The target was an SRPBCC family protein from Runella, and the binder was a nanobody (VHH).

Target sequence: MNSNLLTLKTSIIIEAPAAEVWDALTNPEMVKKYFFGSQMITTWKEGESIRFTGEWEGQTYEDKGTVLSFKPAHYLAYSYWSSMGGTPDLPENYAQIEYYVEPLENGTQVSVTQDSIKDETAQHHSENLWQLVLGEMKKLLEK

Starting nanobody: QVQLVESGGGLVQPGRSLRLSCAASGYSLDFGGMAWYRQAPGKQRELVASILGDGSTNYADSVKGRFTISRDNGKNTVYLQMNSLKPEDTAVYYCNVRGTDYWGQGTQVTVSS

In silico complex, binder last:
């Protein structure tokens, strides 16, 4: 759509096996613990929906998209639109989210990419939010 | 990196109005929600009003019909219009944003005869 849209990539190292990290990414009970209390609803079948629902400060929300790729223990991708954002639910307002899981000798590197970011302020904001989420996942898994 | 600056508080008589402002930096109102809270002496901080990026709002029962939350994305600012103020509205008012635990100093509102 807009050729000036930005992409982010950010990562964290979690001192836990890749299988536990993959469970945290794909298991709704785990996601709820580190992702703002969101309930993830998906089959992880490519082409099927993925949704995140919850409540923030008295307001319900539903973020949604479509599973684009699911490669167990290595990689997943989905399209994503947030009802909490200031954009209407139209195809041009969806972003592609990717997670990369890379085992290391003493842990796992988790990388997240997000495209379709409108400007540098939004990019910085999204990077901060991703780092908060990844940090909560790290705390959860390294207990 | 996220900074929130509240302003617009003061001492007012019951029945009067005030407008609070919350200027945000390092945070985009287009991608999230913002809320006003208040804390009276000896009480826990409580939600007053919230607004999402799509303009949807929510209010505590004690302020419905009297307070209005709004936003100006061009100025990255959220407002709280407080009408028909009562002594029980006396508190320090804070704003905050989803996904962060940053709190400013707040702005004092005192409603007294």
């Amino acid at each position: 759509m807009n050729s000036n849209l930005l992409t982010l990539k950010t990562s964290i190292i979690i001192e836990a096996p890749a299988a536990e990290v993959w469970d945290a990414l794909t298991n709704p009970e785990m996601v709820k613990k580190y992702f703002f209390g969101s309930q993830m609803i998906t089959t992880w079948k490519e082409g099927e929906s993925i949704r995140f629902t919850g409540e923030w400060e008295g307001q319900t929300y539903e973020d949604k998209g479509t599973v684009l790729s699911f490669k167990p223990a290595h990689y997943l991708a989905y399209s994503y639109w947030s009802s909490m954002g200031g954009t209407p639910d139209l195809p041009e307002n969806y972003a592609q989210i990717e997670y990369y899981v890379e085992p290391l000798e003493n842990g796992t590197q988790v990388s997240v990419t997000q495209d379709s970011i409108k400007d540098e302020t939004a990019q910085h904001h999204s990077e901060n939010l991703w780092q908060l989420v990844l940090g909560e996942m790290k705390k959860l898994l390294e207990k | 990196q996220v900074q929130l600056v509240e302003s617009g508080g003061g001492l007012v008589q019951p029945g009067r109005s005030l407008r609070l402002s919350c200027a945000a930096s390092g945070y985009s109102l287009d991608f999230g929600g913002m809320a006003w809270y208040r804390q009276a002496p000896g009480k826990q901080r409580e939600l007053v009003a919230s607004i999402l990026g799509d303009g949807s709002t929510n209010y505590a029962d004690s302020v419905k019909g009297r307070f209005t939350i709004s936003r100006d994305n061009g100025k990255n600012t959220v407002y709280l219009q407080m009408n028909s103020l009562k002594p029980e509205d006396t508190a320090v008012y804070y704003c905050n944003v989803r996904g962060t635990d940053y709190w400013g100093q707040g702005t004092q509102v005192t409603v007294s005869s």

Numbering is sequential along each chain and follows no antibody scheme. The target's site comprised the strands and turn from Trp56 to Tyr61, a loop from Ser83 to Gly86, and a helix spanning Thr121 to Leu132, with Phe36 and Lys118 in nearby loops. Initially, the binder's CDR1 faced the helix, CDR2 met the turn and loop, framework residues Tyr37 and Leu47 covered target Glu57, and CDR3 contributed Arg98. Every statement about binding here was inferred from computed structures, with nothing measured.

## Step 1: positions 30 and 50

D30Y/S50Y ranked worse than the starting design, which remained the incumbent. Binder Asp30 had formed a salt bridge with target Lys118 and a backbone hydrogen bond with Gly86, while binder Ser50 bonded to the backbone of target Glu57. The variant could not be placed reliably, but lost charge or added bulk could explain the result.

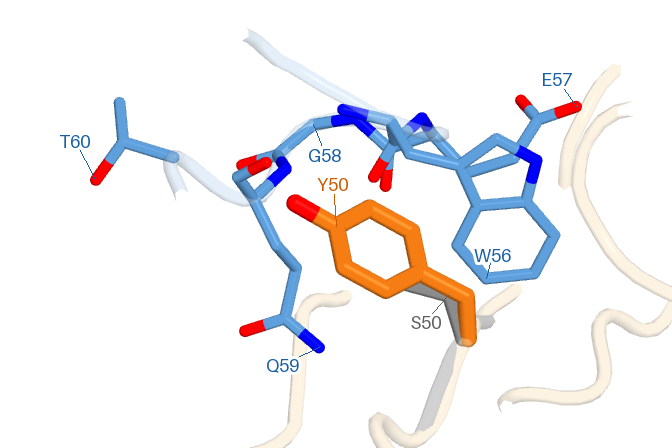
S50Y laid onto the earlier pose near target Trp56, Glu57 and Gln59, with the old side chain gray, the new one orange and target residues blue. These views use one predicted model apiece and draw its polar contacts as dashes; the text follows the consensus of the predictions, so the two can differ.

## Step 2: positions 54 and 98

D54H/R98T was predicted to be deleterious and was dropped. Binder Asp54 had shared a backbone hydrogen bond with target Gly85. Binder Arg98 had lain against target Phe36, Trp56, Tyr61 and Met84, hydrogen-bonding to Tyr61. Threonine is probably too short to span that largely aromatic patch, although no dependable pose emerged and the histidine may have contributed.

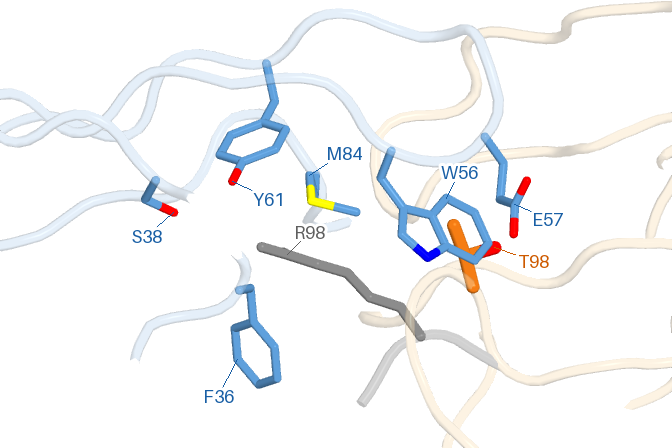
R98T overlaid on the earlier pose, with target Phe36, Trp56, Tyr61 and Met84.

## Step 3: positions 33 and 56

By the model, G33F/S56N was less likely to bind. Binder Gly33 had grazed target Trp56 and Met84, and binder Ser56 had made a backbone hydrogen bond to target Gln59. A phenyl ring may not fit where glycine sat, though the new geometry was uncertain.

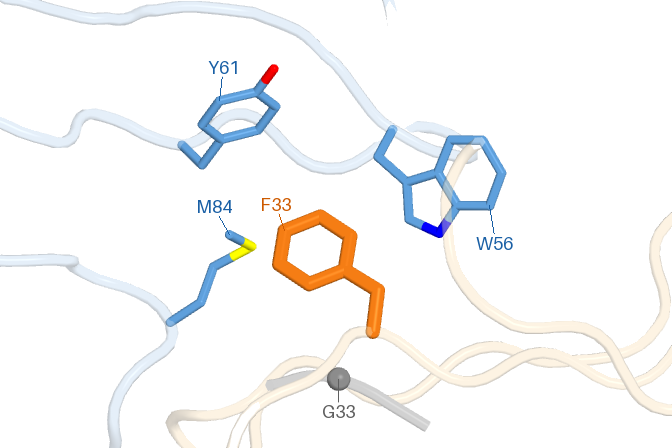
G33F beside target Trp56, Tyr61 and Met84.

## Step 4: positions 50 and 58

S50Y/N58H was computed to be unfavorable. Both original binder residues had hydrogen-bonded to the backbone of target Glu57, and Asn58 also rested on target Gly58 and Gln59. Like the earlier S50Y variant, this one lacked a reliable pose, suggesting that the turn suits compact polar partners.

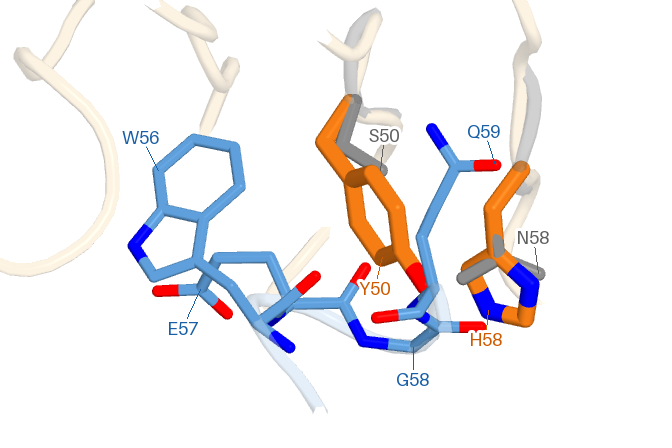
S50Y/N58H superimposed on the earlier pose along target Trp56 to Gln59.

## Step 5: positions 26 and 27

G26L/Y27W ranked better and became the incumbent. Binder Gly26 had brushed target Asn128, whereas the leucine brushed Thr121. Binder Tyr27 had packed against target His125, whereas the tryptophan only skimmed Thr121 and His125. These light contacts did not explain the gain. Elsewhere, however, binder Phe31 gained packing with target His125, and binder Ser50 gained hydrogen bonds to target Gln59, so the pair may have shifted how the nanobody sat.

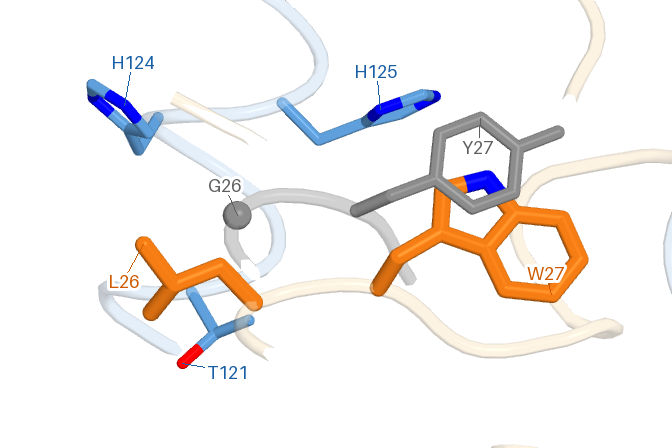
G26L/Y27W near target Thr121, His124 and His125.

## Step 6: positions 31 and 33

F31T/G33L was predicted to destabilize the complex greatly. Binder Phe31 had covered Thr121, Ala122 and His125 on the target helix, while binder Gly33 lay just within reach of target Trp56 and Met84. With no trustworthy pose, reduced helix contact and crowding at position 33 both remained possible causes.

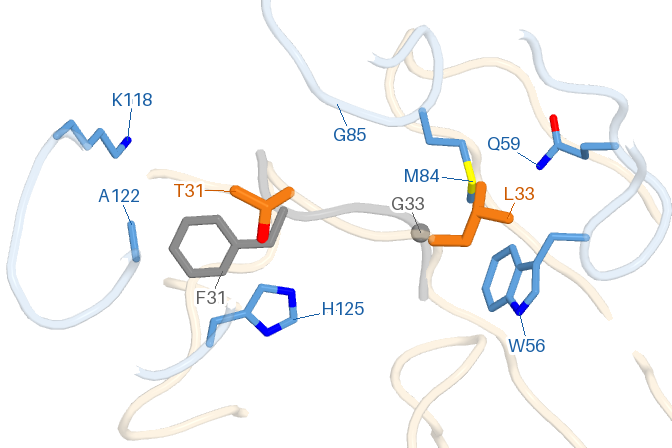
F31T/G33L laid onto the earlier pose, with target Trp56, Met84, Ala122 and His125.

## Step 7: positions 29 and 51

L29R/I51L ranked far worse than the incumbent. Binder Leu29 had made only glancing contact with target Met84 and Gly85, as had binder Ile51 with target Trp56 and Gln59. Those contacts did not account for so large a loss, and the variant's placement was unresolved. Either residue may have supported the nanobody's own loops.

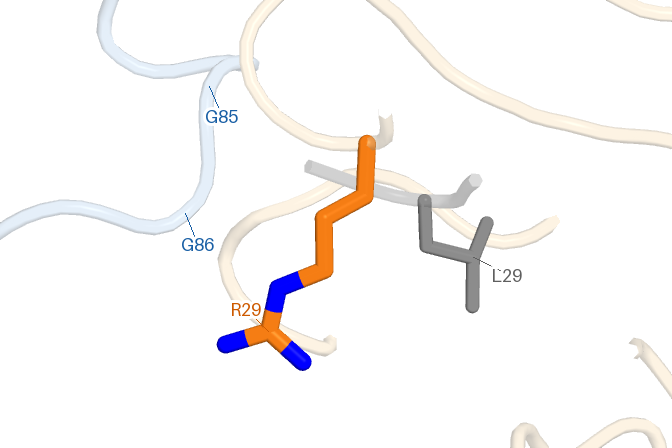
L29R next to target Gly85 and Gly86.

## Step 8: positions 31 and 34

With F31W/M34F, the nanobody was less likely to bind, by the model. Binder Trp31 packed against target His125 and Ser126, where phenylalanine had covered Thr121, Ala122 and His125. Binder position 34 stayed in marginal contact with target Trp56. Binder Ser50 and Ser56 each lost a hydrogen bond to target Gln59, a plausible source of the penalty.

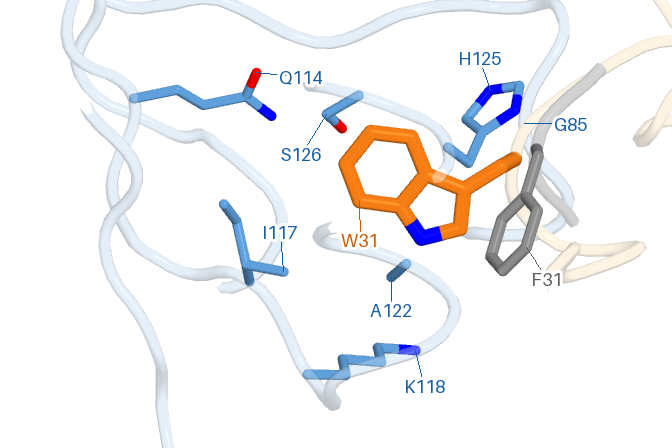
F31W among target Lys118, Ala122, His125 and Ser126.

## Step 9: positions 56 and 58

S56T/N58K was computed to be strongly unfavorable. Binder Ser56 had hydrogen-bonded to target Gln59, and binder Asn58 had bonded to the target Glu57 backbone while lying across Gly58 and Gln59. No clear pose was found. A long, charged lysine probably could not reproduce the amide's fit, and threonine's extra methyl may also have interfered.

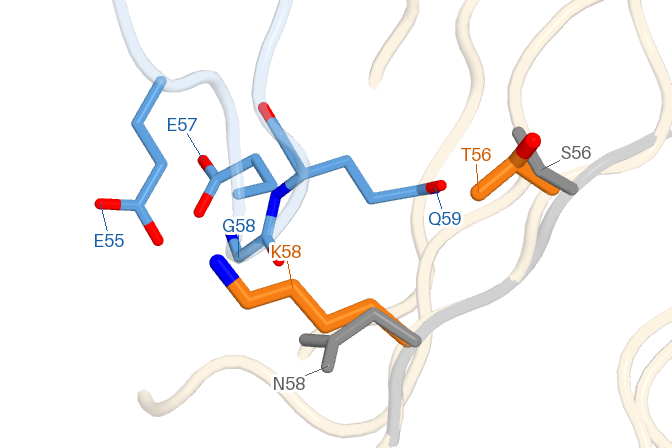
S56T/N58K overlaid on the earlier pose beside target Glu57, Gly58 and Gln59.

## Step 10: positions 26 and 32

The prediction for L26F/G32V was sharply deleterious. Binder Leu26 had only grazed target Thr121, and binder Gly32 target Met84, so lost contacts offered little explanation. The variant had no dependable pose. Branched valine may have disallowed a CDR1 shape that glycine permitted, though the phenylalanine could not be excluded.

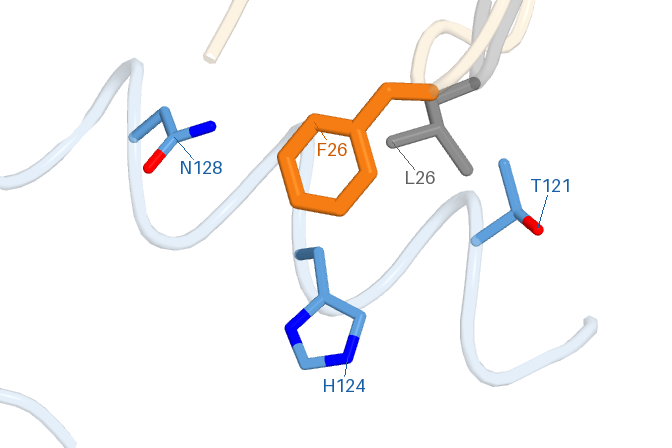
L26F near target Thr121, His124 and Asn128.

## Step 11: positions 33 and 35

G33F/A35Y ranked far worse. Binder Ala35 had packed directly against target Trp56, with binder Gly33 at the edge of that ring and of target Met84. The variant could not be positioned with confidence, but two new aromatic rings probably competed for the space the target's tryptophan occupied.

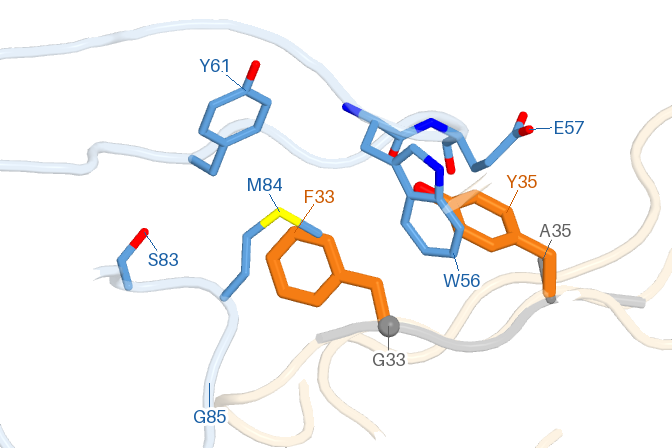
G33F/A35Y superimposed on the earlier pose around target Trp56, Tyr61 and Met84.

## Step 12: positions 31 and 54

F31Q/D54N was predicted to be highly beneficial, and both changes joined the incumbent. Binder Gln31 traded phenylalanine's helix packing for light contact with target Gly85, Ala122 and His125. Binder Asp54 had by then only skimmed target Gly85 and Gly86, whereas Asn54 hydrogen-bonded to the target backbone at Ser83, Met84 and Gly85.

Unlike aspartate, asparagine can donate a side-chain hydrogen bond, which may explain the link to target Ser83; the other bonds ran between backbones. Binder Leu26 also gained packing with target His124, and binder Ser28 gained packing and a backbone hydrogen bond with target His125. Neither change could be credited alone.

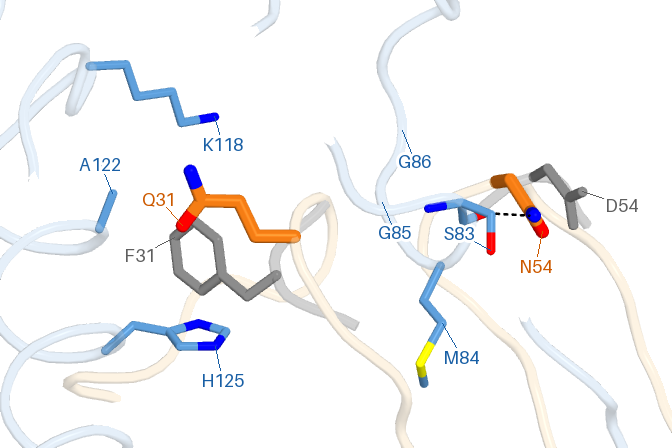
F31Q/D54N with target Ser83 to Gly86, Ala122 and His125.

## Step 13: positions 33 and 53

By the model, G33E/G53N was much less likely to bind. Binder Gly33 had lightly touched target Trp56, and binder Gly53 had shared a backbone hydrogen bond with target Met84. Although the new arrangement was uncertain, side chains could have obstructed these close approaches, and burying glutamate's charge would be costly.

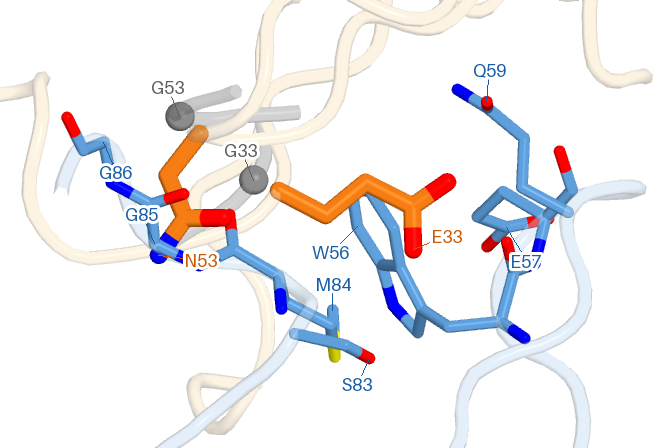
G33E/G53N laid onto the earlier pose near target Trp56 and Ser83 to Gly86.

## Step 14: positions 34 and 56

M34F/S56G was predicted to stabilize the complex and was carried forward. Binder Phe34, like methionine, only brushed target Trp56. Binder Gly56 kept the backbone hydrogen bond to target Gln59 but lost serine's side-chain bond. Elsewhere, binder Trp27, Gln31 and Ser50 gained packing with target Asn128, His125 and Trp56, respectively, while binder Leu26 lost its packing with target His124. The benefit therefore seemed indirect. M34F had also appeared in the unfavorable pair of step 8, so its own contribution remained unclear.

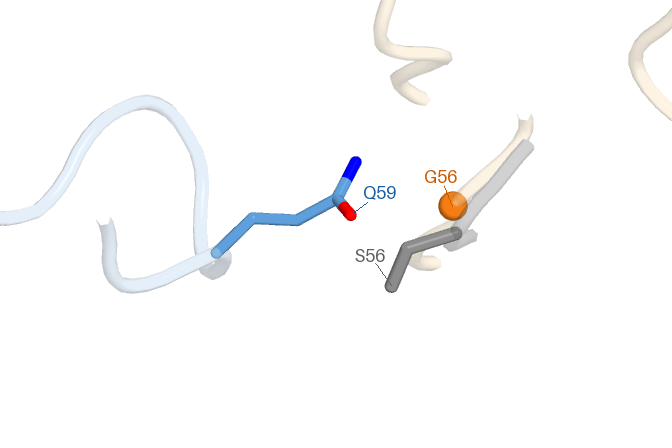
S56G beside target Gln59.

## Step 15: positions 34 and 98

F34Y/R98M was computed to be highly unfavorable and was discarded. Binder Phe34 had made slight contact with target Trp56, while binder Arg98 still spanned target Phe36, Trp56, Tyr61 and Met84. Methionine lacks arginine's charge and could not donate its hydrogen bond to target Tyr61, and tyrosine's hydroxyl may have disturbed the nanobody core. No reliable pose was available to check either explanation.

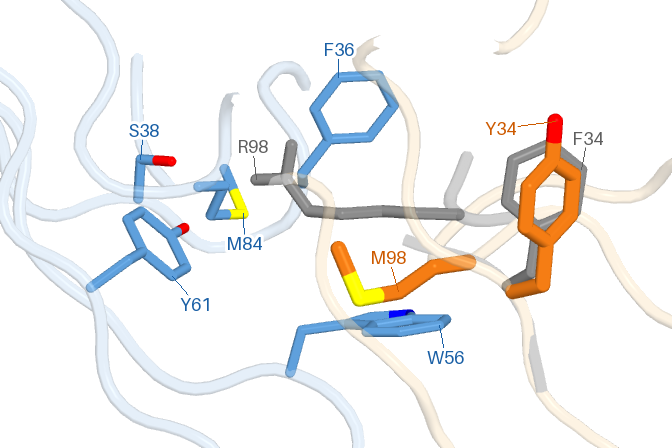
F34Y/R98M overlaid on the earlier pose, with target Phe36, Trp56, Tyr61 and Met84.

## The final design and what the predictions favored

The best design carried G26L/Y27W/F31Q/M34F/D54N/S56G. It ranked far better than the start, and its interface was predicted with confidence.

Final nanobody: QVQLVESGGGLVQPGRSLRLSCAASLWSLDQGGFAWYRQAPGKQRELVASILGNGGTNYADSVKGRFTISRDNGKNTVYLQMNSLKPEDTAVYYCNVRGTDYWGQGTQVTVSS

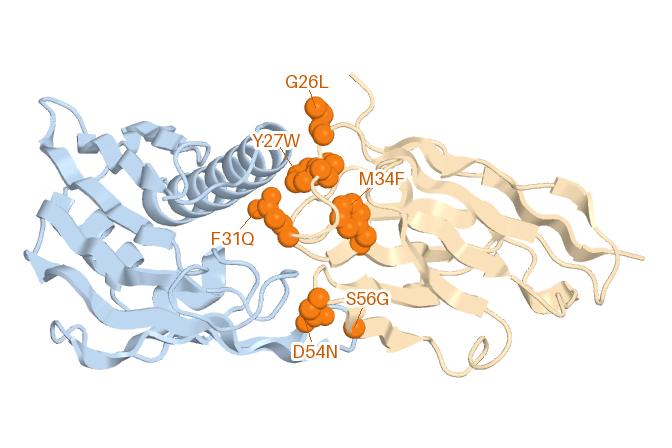
The final complex, with the target pale blue, the binder pale orange and side chains that differ from the start as orange spheres.

At the target's Glu57 to Gln59 turn, the predictions favored compact hydrogen-bonding partners: binder Ser50 and Asn58, plus the backbone of Gly56 and Thr57, with Tyr37 and Leu47 alongside. The target's Ser83 to Gly86 loop was held largely through its backbone, by binder Asp30, Gly53 and the neutral amide Asn54. Asp30 also supplied a negative charge for target Lys118.

Along the target helix, the favored surface mixed aromatic and polar groups. Binder Trp27 lay against target His125, Asn128 and Leu129, while binder Ser28 and Gln31 hydrogen-bonded to target His125 and Ser126, respectively. Around target Trp56, the predictions favored small residues at binder positions 33 and 35, with the long, cationic Arg98 reaching across to target Tyr61.

The predictions argued against enlarging binder Gly32, Gly33, Ala35, Ser50 or Gly53, replacing Asn58 or Arg98, and introducing L29R/I51L. Because every change came paired, these warnings remained inferences, best supported at Gly33, where every variant with a larger residue ranked worse.